User: The target is an endonuclease, or possibly one domain of it. Where does this nanobody sit on it?

Target sequence: MFTNFYIYITTNQYRTTVYIGVTNDIQRRISQHYFDSENSKISFARRYNCYDLVYYEGFQYATDAIAREKQLKRWSRQKKNQLIETVNPTWESLNNEVF

Starting nanobody: QLQLQESGPGLVKPSETLSLTCTVSGGSISTVGYWWGWIRQPPGKGLEWIGHIHYEGLAYYNPSLENRVTISVDTSKNQFSLKLSSVTAADTAVYYCARHPATNLPRGNFDVRGQGTLVTVSS

Here is the predicted structure of the unmutated complex.
């Protein structure tokens, strides 16, 4: 049985701001972030140009992913950086890994 | 070199609570990228994931056990623990503590495991 839900972390081109989200389809979510919708103010990722995926974790159940998302949102930026850097020390875009 | 060591009673009576402690040495339990967990292997069967906990206290449990299981962490002692209530003979197994990287799925994947301790549930 494979993952049904993901938490993910995206960032802008300068790696100055991060966005944490949950999705049931990471390929579609990352593709939507590249959609040019500068006229949309609904999502934090679009508002701050956070389109580069730099970290993700898979979960079987939505409630588990949501609990993890809440934990990560309470973390300092330094702890978020440390988590990202455990598997992605150069902050490379992982967008191609999910397509 | 990180090591995990299980401790606790090897014999538990039916209906009582199984209680185990895992002591972590050669590294810190307070490490951002890892979860600390329990798995078991009943005689003649495969490994079964029980649950795991982040050092900050967020825990995930196997749904088949979640009504009877609590995992706790004590960062000051570099330890985490398992309590499994209302045990029956079906809970007889070798119990292992383990470390799970955060990027792995929460179910049974680990990169470091203890040697295991047999717990027998018997009248």

Model: The modelled site runs along the target's helices from Asp64 to Val87, including the loop residue Trp75, and extends to the strand from Tyr55 to Phe59 and nearby loops. Numbering is sequential along each chain and follows no antibody scheme. All structures are computer-generated, and every effect on binding is predicted from them rather than measured.

User: What happens on changing the binder's threonine 103 to leucine?

Model: Thr103, in CDR3, rests against the target's Tyr55 and Val87. The change is predicted to be tolerated, with no clear gain, so threonine stays. Leucine keeps the contact with Val87 but loses Tyr55, suggesting that a larger nonpolar group has little to add here.

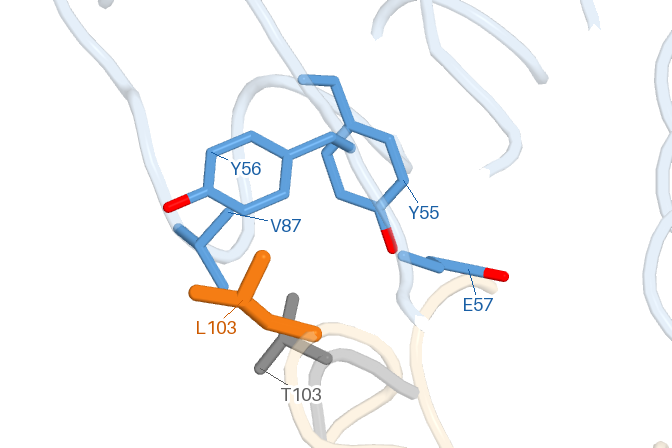
Binder threonine 103 to leucine, with the old side chain in gray, the new one in orange, and target Tyr55, Tyr56, Glu57 and Val87 in blue. Here and below, any dashes link polar atoms that lie close in one sampled model; the text goes by what most predictions agree on, which may be fewer bonds.

User: What about tyrosine 60 to lysine?

Model: This CDR2 tyrosine lies against the target's Phe59 and Asp64 and hydrogen bonds to the backbone of Asp64 and Arg68. Lysine is predicted to be severely damaging. The variant cannot be placed reliably, but a flexible, charged chain is plausibly a poor substitute for a broad ring.

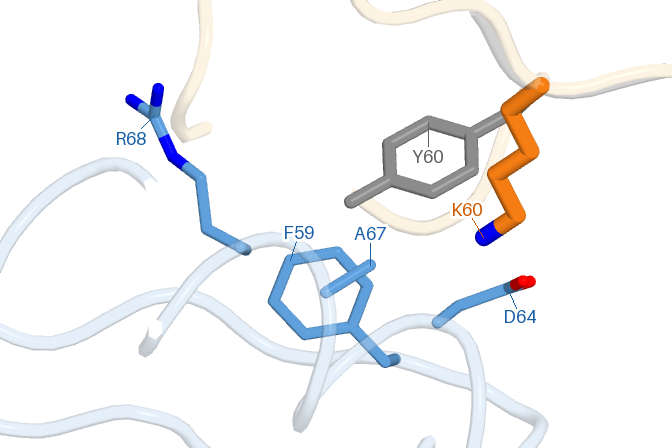
Binder tyrosine 60 to lysine, overlaid on the earlier pose, with target Phe59, Asp64, Ala67 and Arg68.

User: And the binder's tyrosine 55 to methionine?

Model: Also in CDR2, this tyrosine hydrogen bonds to the target's Lys79. The prediction is that methionine is highly damaging, and its binding arrangement is uncertain. It removes both the hydroxyl and the aromatic ring, and either loss could matter.

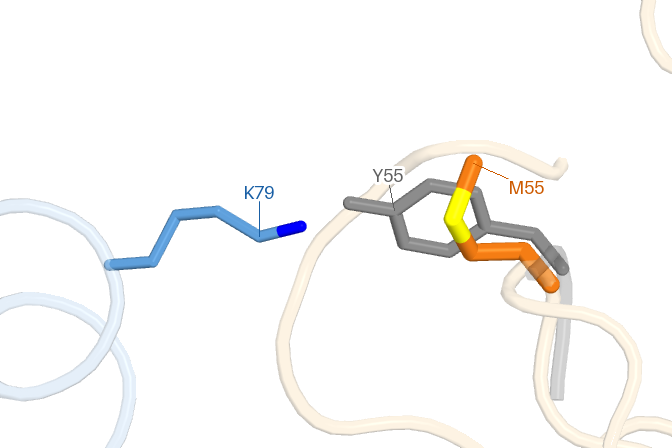
Binder tyrosine 55 to methionine, overlaid on the earlier pose, with target Lys79.

User: How does valine 32 to threonine fare together with arginine 107 to leucine?

Model: Val32, in CDR1, nestles against the target's Trp75, Gln82 and Leu83, while Arg107, in CDR3, hydrogen bonds to the target's Gln60. Together the changes are predicted to be damaging, and no dependable pose emerges. A hydroxyl in a largely nonpolar patch could be costly, as could losing arginine's hydrogen bond, but the pair does not separate these effects.

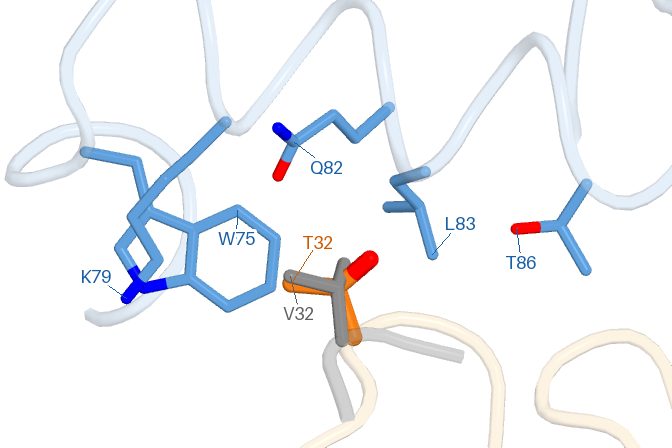
Binder valine 32 to threonine, with target Trp75, Lys79, Gln82, Leu83 and Thr86.

User: What does proline 101 to leucine do?

Model: Pro101 sits in CDR3 without any lasting contact with the target. Leucine is predicted to be advantageous, making this the best design so far. It reaches the target's Val87, and the binder's Tyr34 now meets the target's Thr86, although the binder's Tyr55 loses its hydrogen bond to Lys79. The likely benefit is fuller nonpolar packing against this helix.

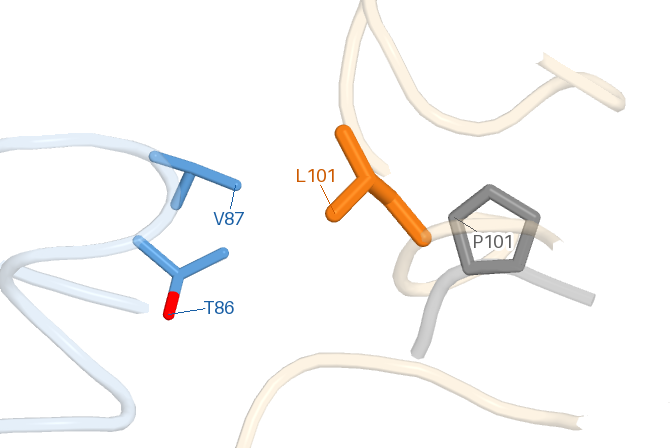
Binder proline 101 to leucine, with target Thr86 and Val87.

User: With Leu101 carried forward, what about the binder's tyrosine 55 to glutamate plus leucine 58 to glutamate?

Model: Tyr55 now only grazes the target's Lys79, while its CDR2 neighbour Leu58 lies against the target's Ala67, Arg68 and Gln71. This pair is predicted to be strongly damaging, leaving the pose unresolved. Despite the positive target residues nearby, the cost of replacing packed surface with charges may dominate. Neither change can be blamed individually.

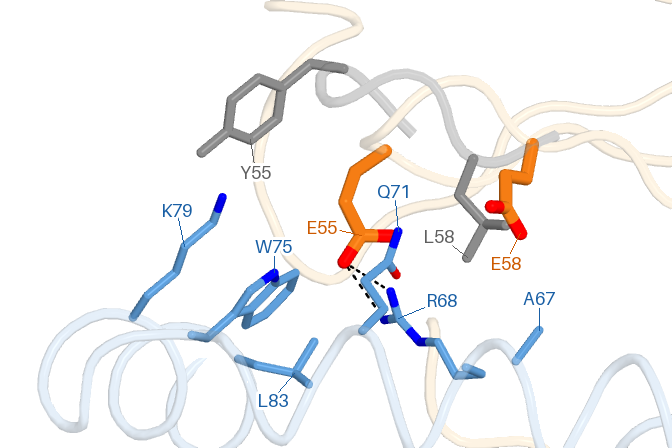
Binder leucine 58 to glutamate and tyrosine 55 to glutamate, with target Ala67, Arg68, Gln71, Trp75, Lys79 and Leu83.

User: And tyrosine 34 to glutamate with leucine 101 to tyrosine?

Model: Tyr34, in CDR1, touches the target's Thr86, and Leu101 touches the adjacent Val87. A severely damaging effect is predicted, with no trustworthy placement of the nanobody. Glutamate may sacrifice the ring's packing, tyrosine may be too bulky at 101, or both may contribute.

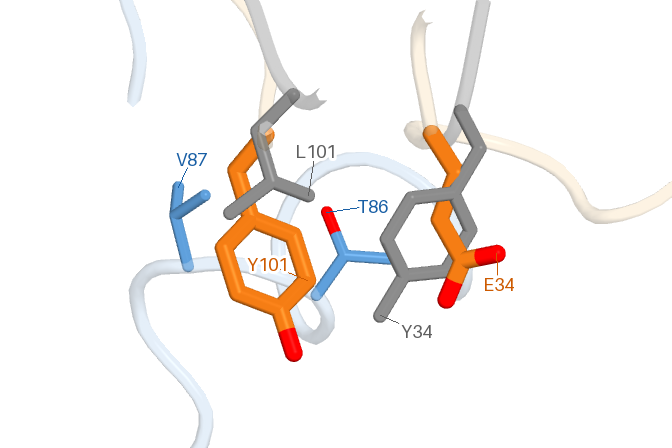
Binder leucine 101 to tyrosine and tyrosine 34 to glutamate, with target Thr86 and Val87.

User: What about the binder's tyrosine 55 to phenylalanine with leucine 58 to aspartate?

Model: Tyr55 brushes the target's Lys79, and Leu58 covers the target's Ala67, Arg68 and Gln71. The combination is predicted to be highly damaging, and its contacts cannot be assigned. Phenylalanine preserves the ring, so the short, charged aspartate is the likelier culprit on chemical grounds, though this variant does not isolate it.

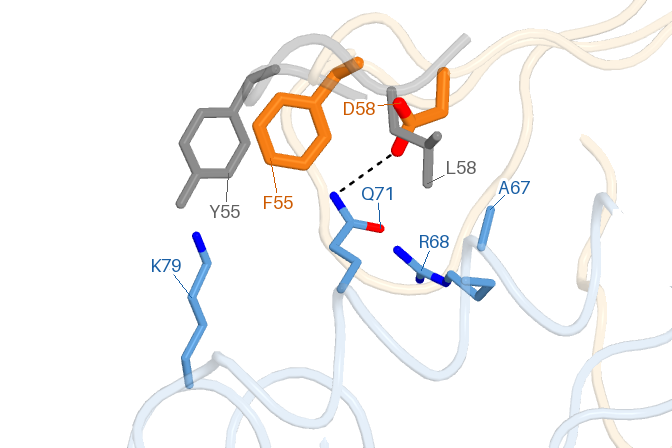
Binder leucine 58 to aspartate and tyrosine 55 to phenylalanine, with target Ala67, Arg68, Gln71 and Lys79.

User: How does glycine 33 to leucine fare?

Model: Gly33, in CDR1, makes only glancing contact with the target's Leu83 and Thr86. Leucine here is predicted to be very damaging and yields no convincing pose. There may be too little room for its side chain, or the loop may need a backbone shape that glycine adopts more easily.

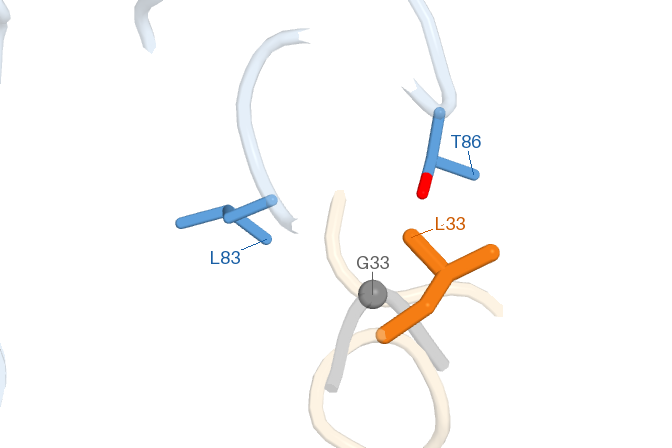
Binder glycine 33 to leucine, with target Leu83 and Thr86.

User: What happens with leucine 101 to arginine?

Model: Leu101 leans on the target's Val87. Arginine is predicted to be damaging, so leucine stays. The new side chain finds no stable partner, and the binder's Tyr34 loses the target's Thr86, while the binder's Tyr55 regains its hydrogen bond to Lys79. This reverses the contact shifts that accompany leucine, suggesting that the packing is worth more than that bond.

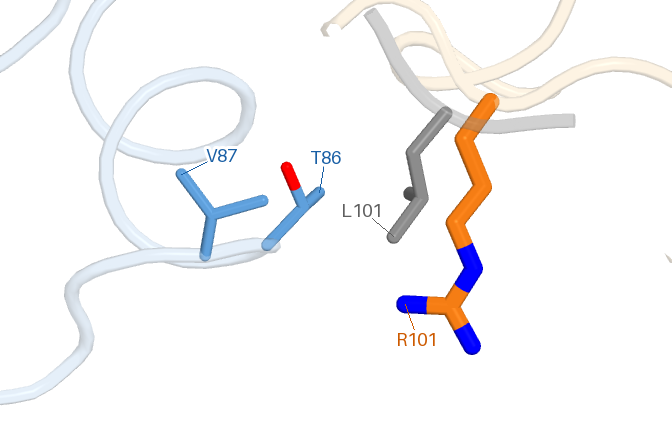
Binder leucine 101 to arginine, with target Thr86 and Val87.

User: And leucine 58 to valine on its own?

Model: Leu58 sits against the target helix at Ala67, Arg68 and Gln71. Valine is predicted to be severely damaging, with the complex too uncertain to interpret. Being nonpolar is evidently not enough: valine is shorter and branches next to the backbone, so it may fail to fill the same space.

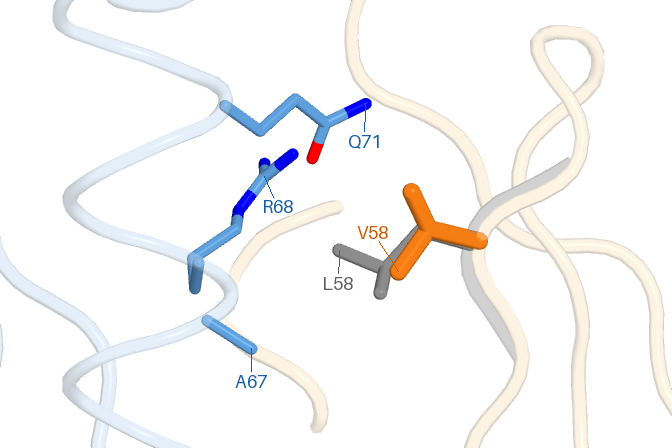
Binder leucine 58 to valine, overlaid on the earlier pose, with target Ala67, Arg68 and Gln71.

User: What about leucine 58 to arginine with arginine 107 to aspartate?

Model: Leu58 has those same helix contacts, while Arg107 has no regular target partner in the best design so far. The variant is predicted to be strongly damaging and has no well-defined pose. Arginine at 58 would bring bulk and positive charge close to the target's Arg68, a plausible penalty, but the charge reversal at 107 may also contribute.

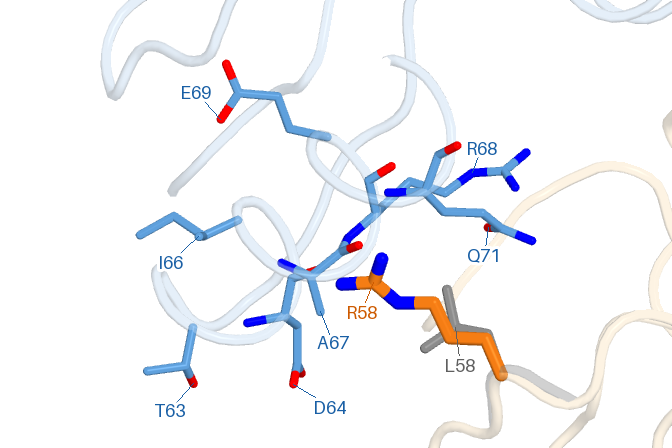
Binder leucine 58 to arginine, overlaid on the earlier pose, with target residues including Asp64, Ala67, Arg68 and Gln71.

User: What does proline 106 to alanine do?

Model: Pro106, in CDR3, does not consistently touch the target. Alanine is predicted to be advantageous and joins Leu101 in the best design so far. It makes no lasting contact either, and the binder's Leu58 loses touch with the target's Arg68, so the contacts do not explain the gain. Removing proline's backbone constraint may let the loop settle differently.

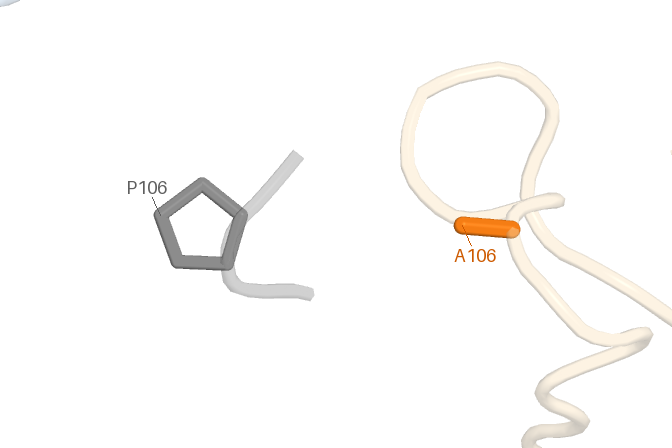
Binder proline 106 to alanine, with the old binder overlaid on the new pose and no target residue near enough to draw.

User: How about leucine 58 to isoleucine?

Model: Leu58 now rests on the target's Ala67 and Gln71. Isoleucine is predicted to be highly damaging, and the nanobody's placement becomes unreliable. The two side chains match in size, which points to shape: like valine, isoleucine branches beside the backbone, whereas leucine branches farther out, where it may fit the helix better.

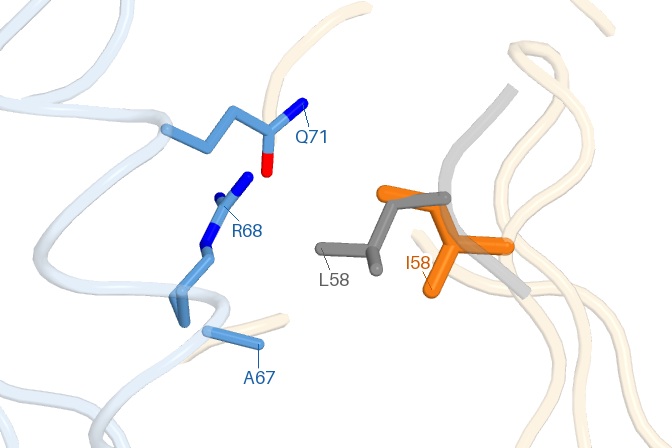
Binder leucine 58 to isoleucine, with target Ala67, Arg68 and Gln71.

User: And threonine 31 to leucine?

Model: Thr31, in CDR1, has no persistent target contact. Leucine is predicted to be tolerated, leaving the outcome essentially unchanged, so the best design so far stays as it is. The new side chain also fails to engage the target, which probably explains the lack of effect.

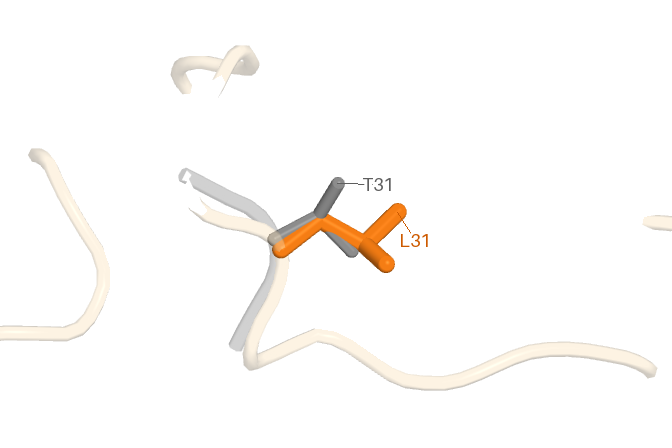
Binder threonine 31 to leucine, with no target residue near enough to draw.

User: What about threonine 31 to leucine together with tyrosine 60 to phenylalanine?

Model: Thr31 still lacks a partner, while Tyr60 lies against the target's Phe59 and Asp64 and hydrogen bonds to the backbone of Asp64. The pair is predicted to be advantageous, and both changes are carried forward. Leu31 remains unengaged, while Phe60 gives up the hydrogen bond and the Phe59 contact and sits against Asp64 and Ala67. Since Leu31 alone makes little difference, phenylalanine probably supplies the gain. Unlike lysine it keeps the ring, which may settle better on the helix without the hydroxyl.

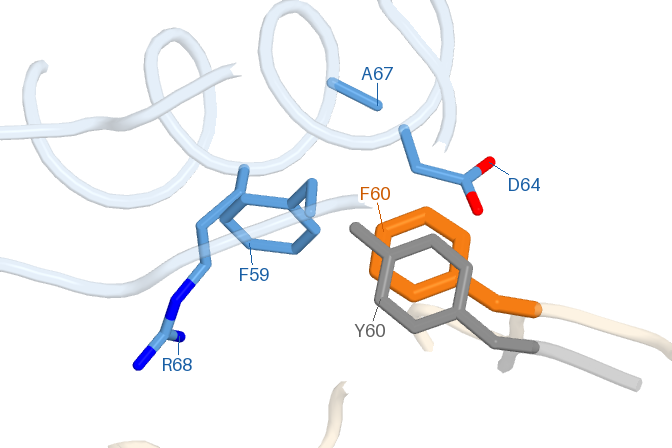
Binder tyrosine 60 to phenylalanine, with target Phe59, Asp64, Ala67 and Arg68.

User: What happens with histidine 54 to lysine?

Model: His54, in CDR2, hydrogen bonds to the target's Gln71 and presses against its Trp75. Lysine is predicted to be severely damaging, with no credible pose to inspect. Histidine's compact ring offers a flat surface and a precisely placed polar group, a combination that lysine probably cannot reproduce.

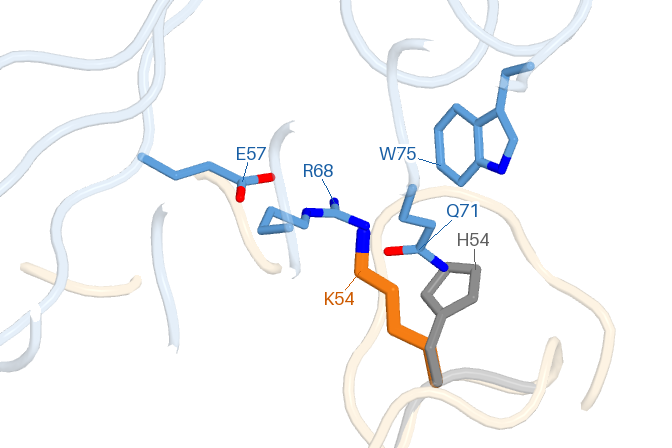
Binder histidine 54 to lysine, overlaid on the earlier pose, with target Glu57, Arg68, Gln71 and Trp75.

User: Which design is best overall?

Model: It combines threonine 31 to leucine, tyrosine 60 to phenylalanine, proline 101 to leucine and proline 106 to alanine. It is predicted to be far better than the start, with moderate confidence in the modelled interface.

Its sequence is: QLQLQESGPGLVKPSETLSLTCTVSGGSISLVGYWWGWIRQPPGKGLEWIGHIHYEGLAFYNPSLENRVTISVDTSKNQFSLKLSSVTAADTAVYYCARHLATNLARGNFDVRGQGTLVTVSS

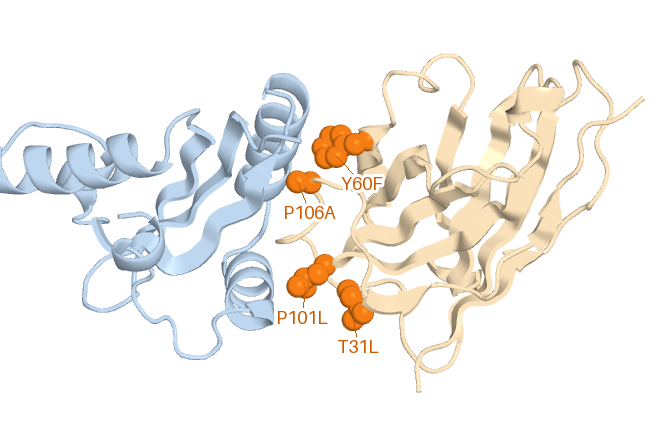
The final complex, with the target in pale blue, the binder in pale orange, and side chains that differ from the start as orange spheres.

User: So what does this target want from a binder?

Model: The predictions favor a closely fitted CDR2. That means histidine at 54 against the target's Gln71 and Trp75, leucine specifically at 58 against Ala67 and Gln71, and a ring at 60, probably best phenylalanine, against Asp64 and Ala67. They also favor keeping the binder's Tyr55, although its contact does not persist. The binder's Glu56, never varied, hydrogen bonds to the target's Gln71 and Trp75 and forms a salt bridge with Lys79.

Around the target's Gln82 to Val87, they favor nonpolar packing, with leucine at binder position 101 and glycine retained at 33. The binder's Val32, Tyr34 and Thr103 add contacts there, and alanine is preferred to proline at 106 despite having no lasting contact.

On the binder, the predictions argue against lysine at 54 or 60, methionine at 55, bulk at 33, arginine at 101, and branching beside the backbone at 58. Charge at 58 also looks unfavorable, though that evidence comes only from paired changes.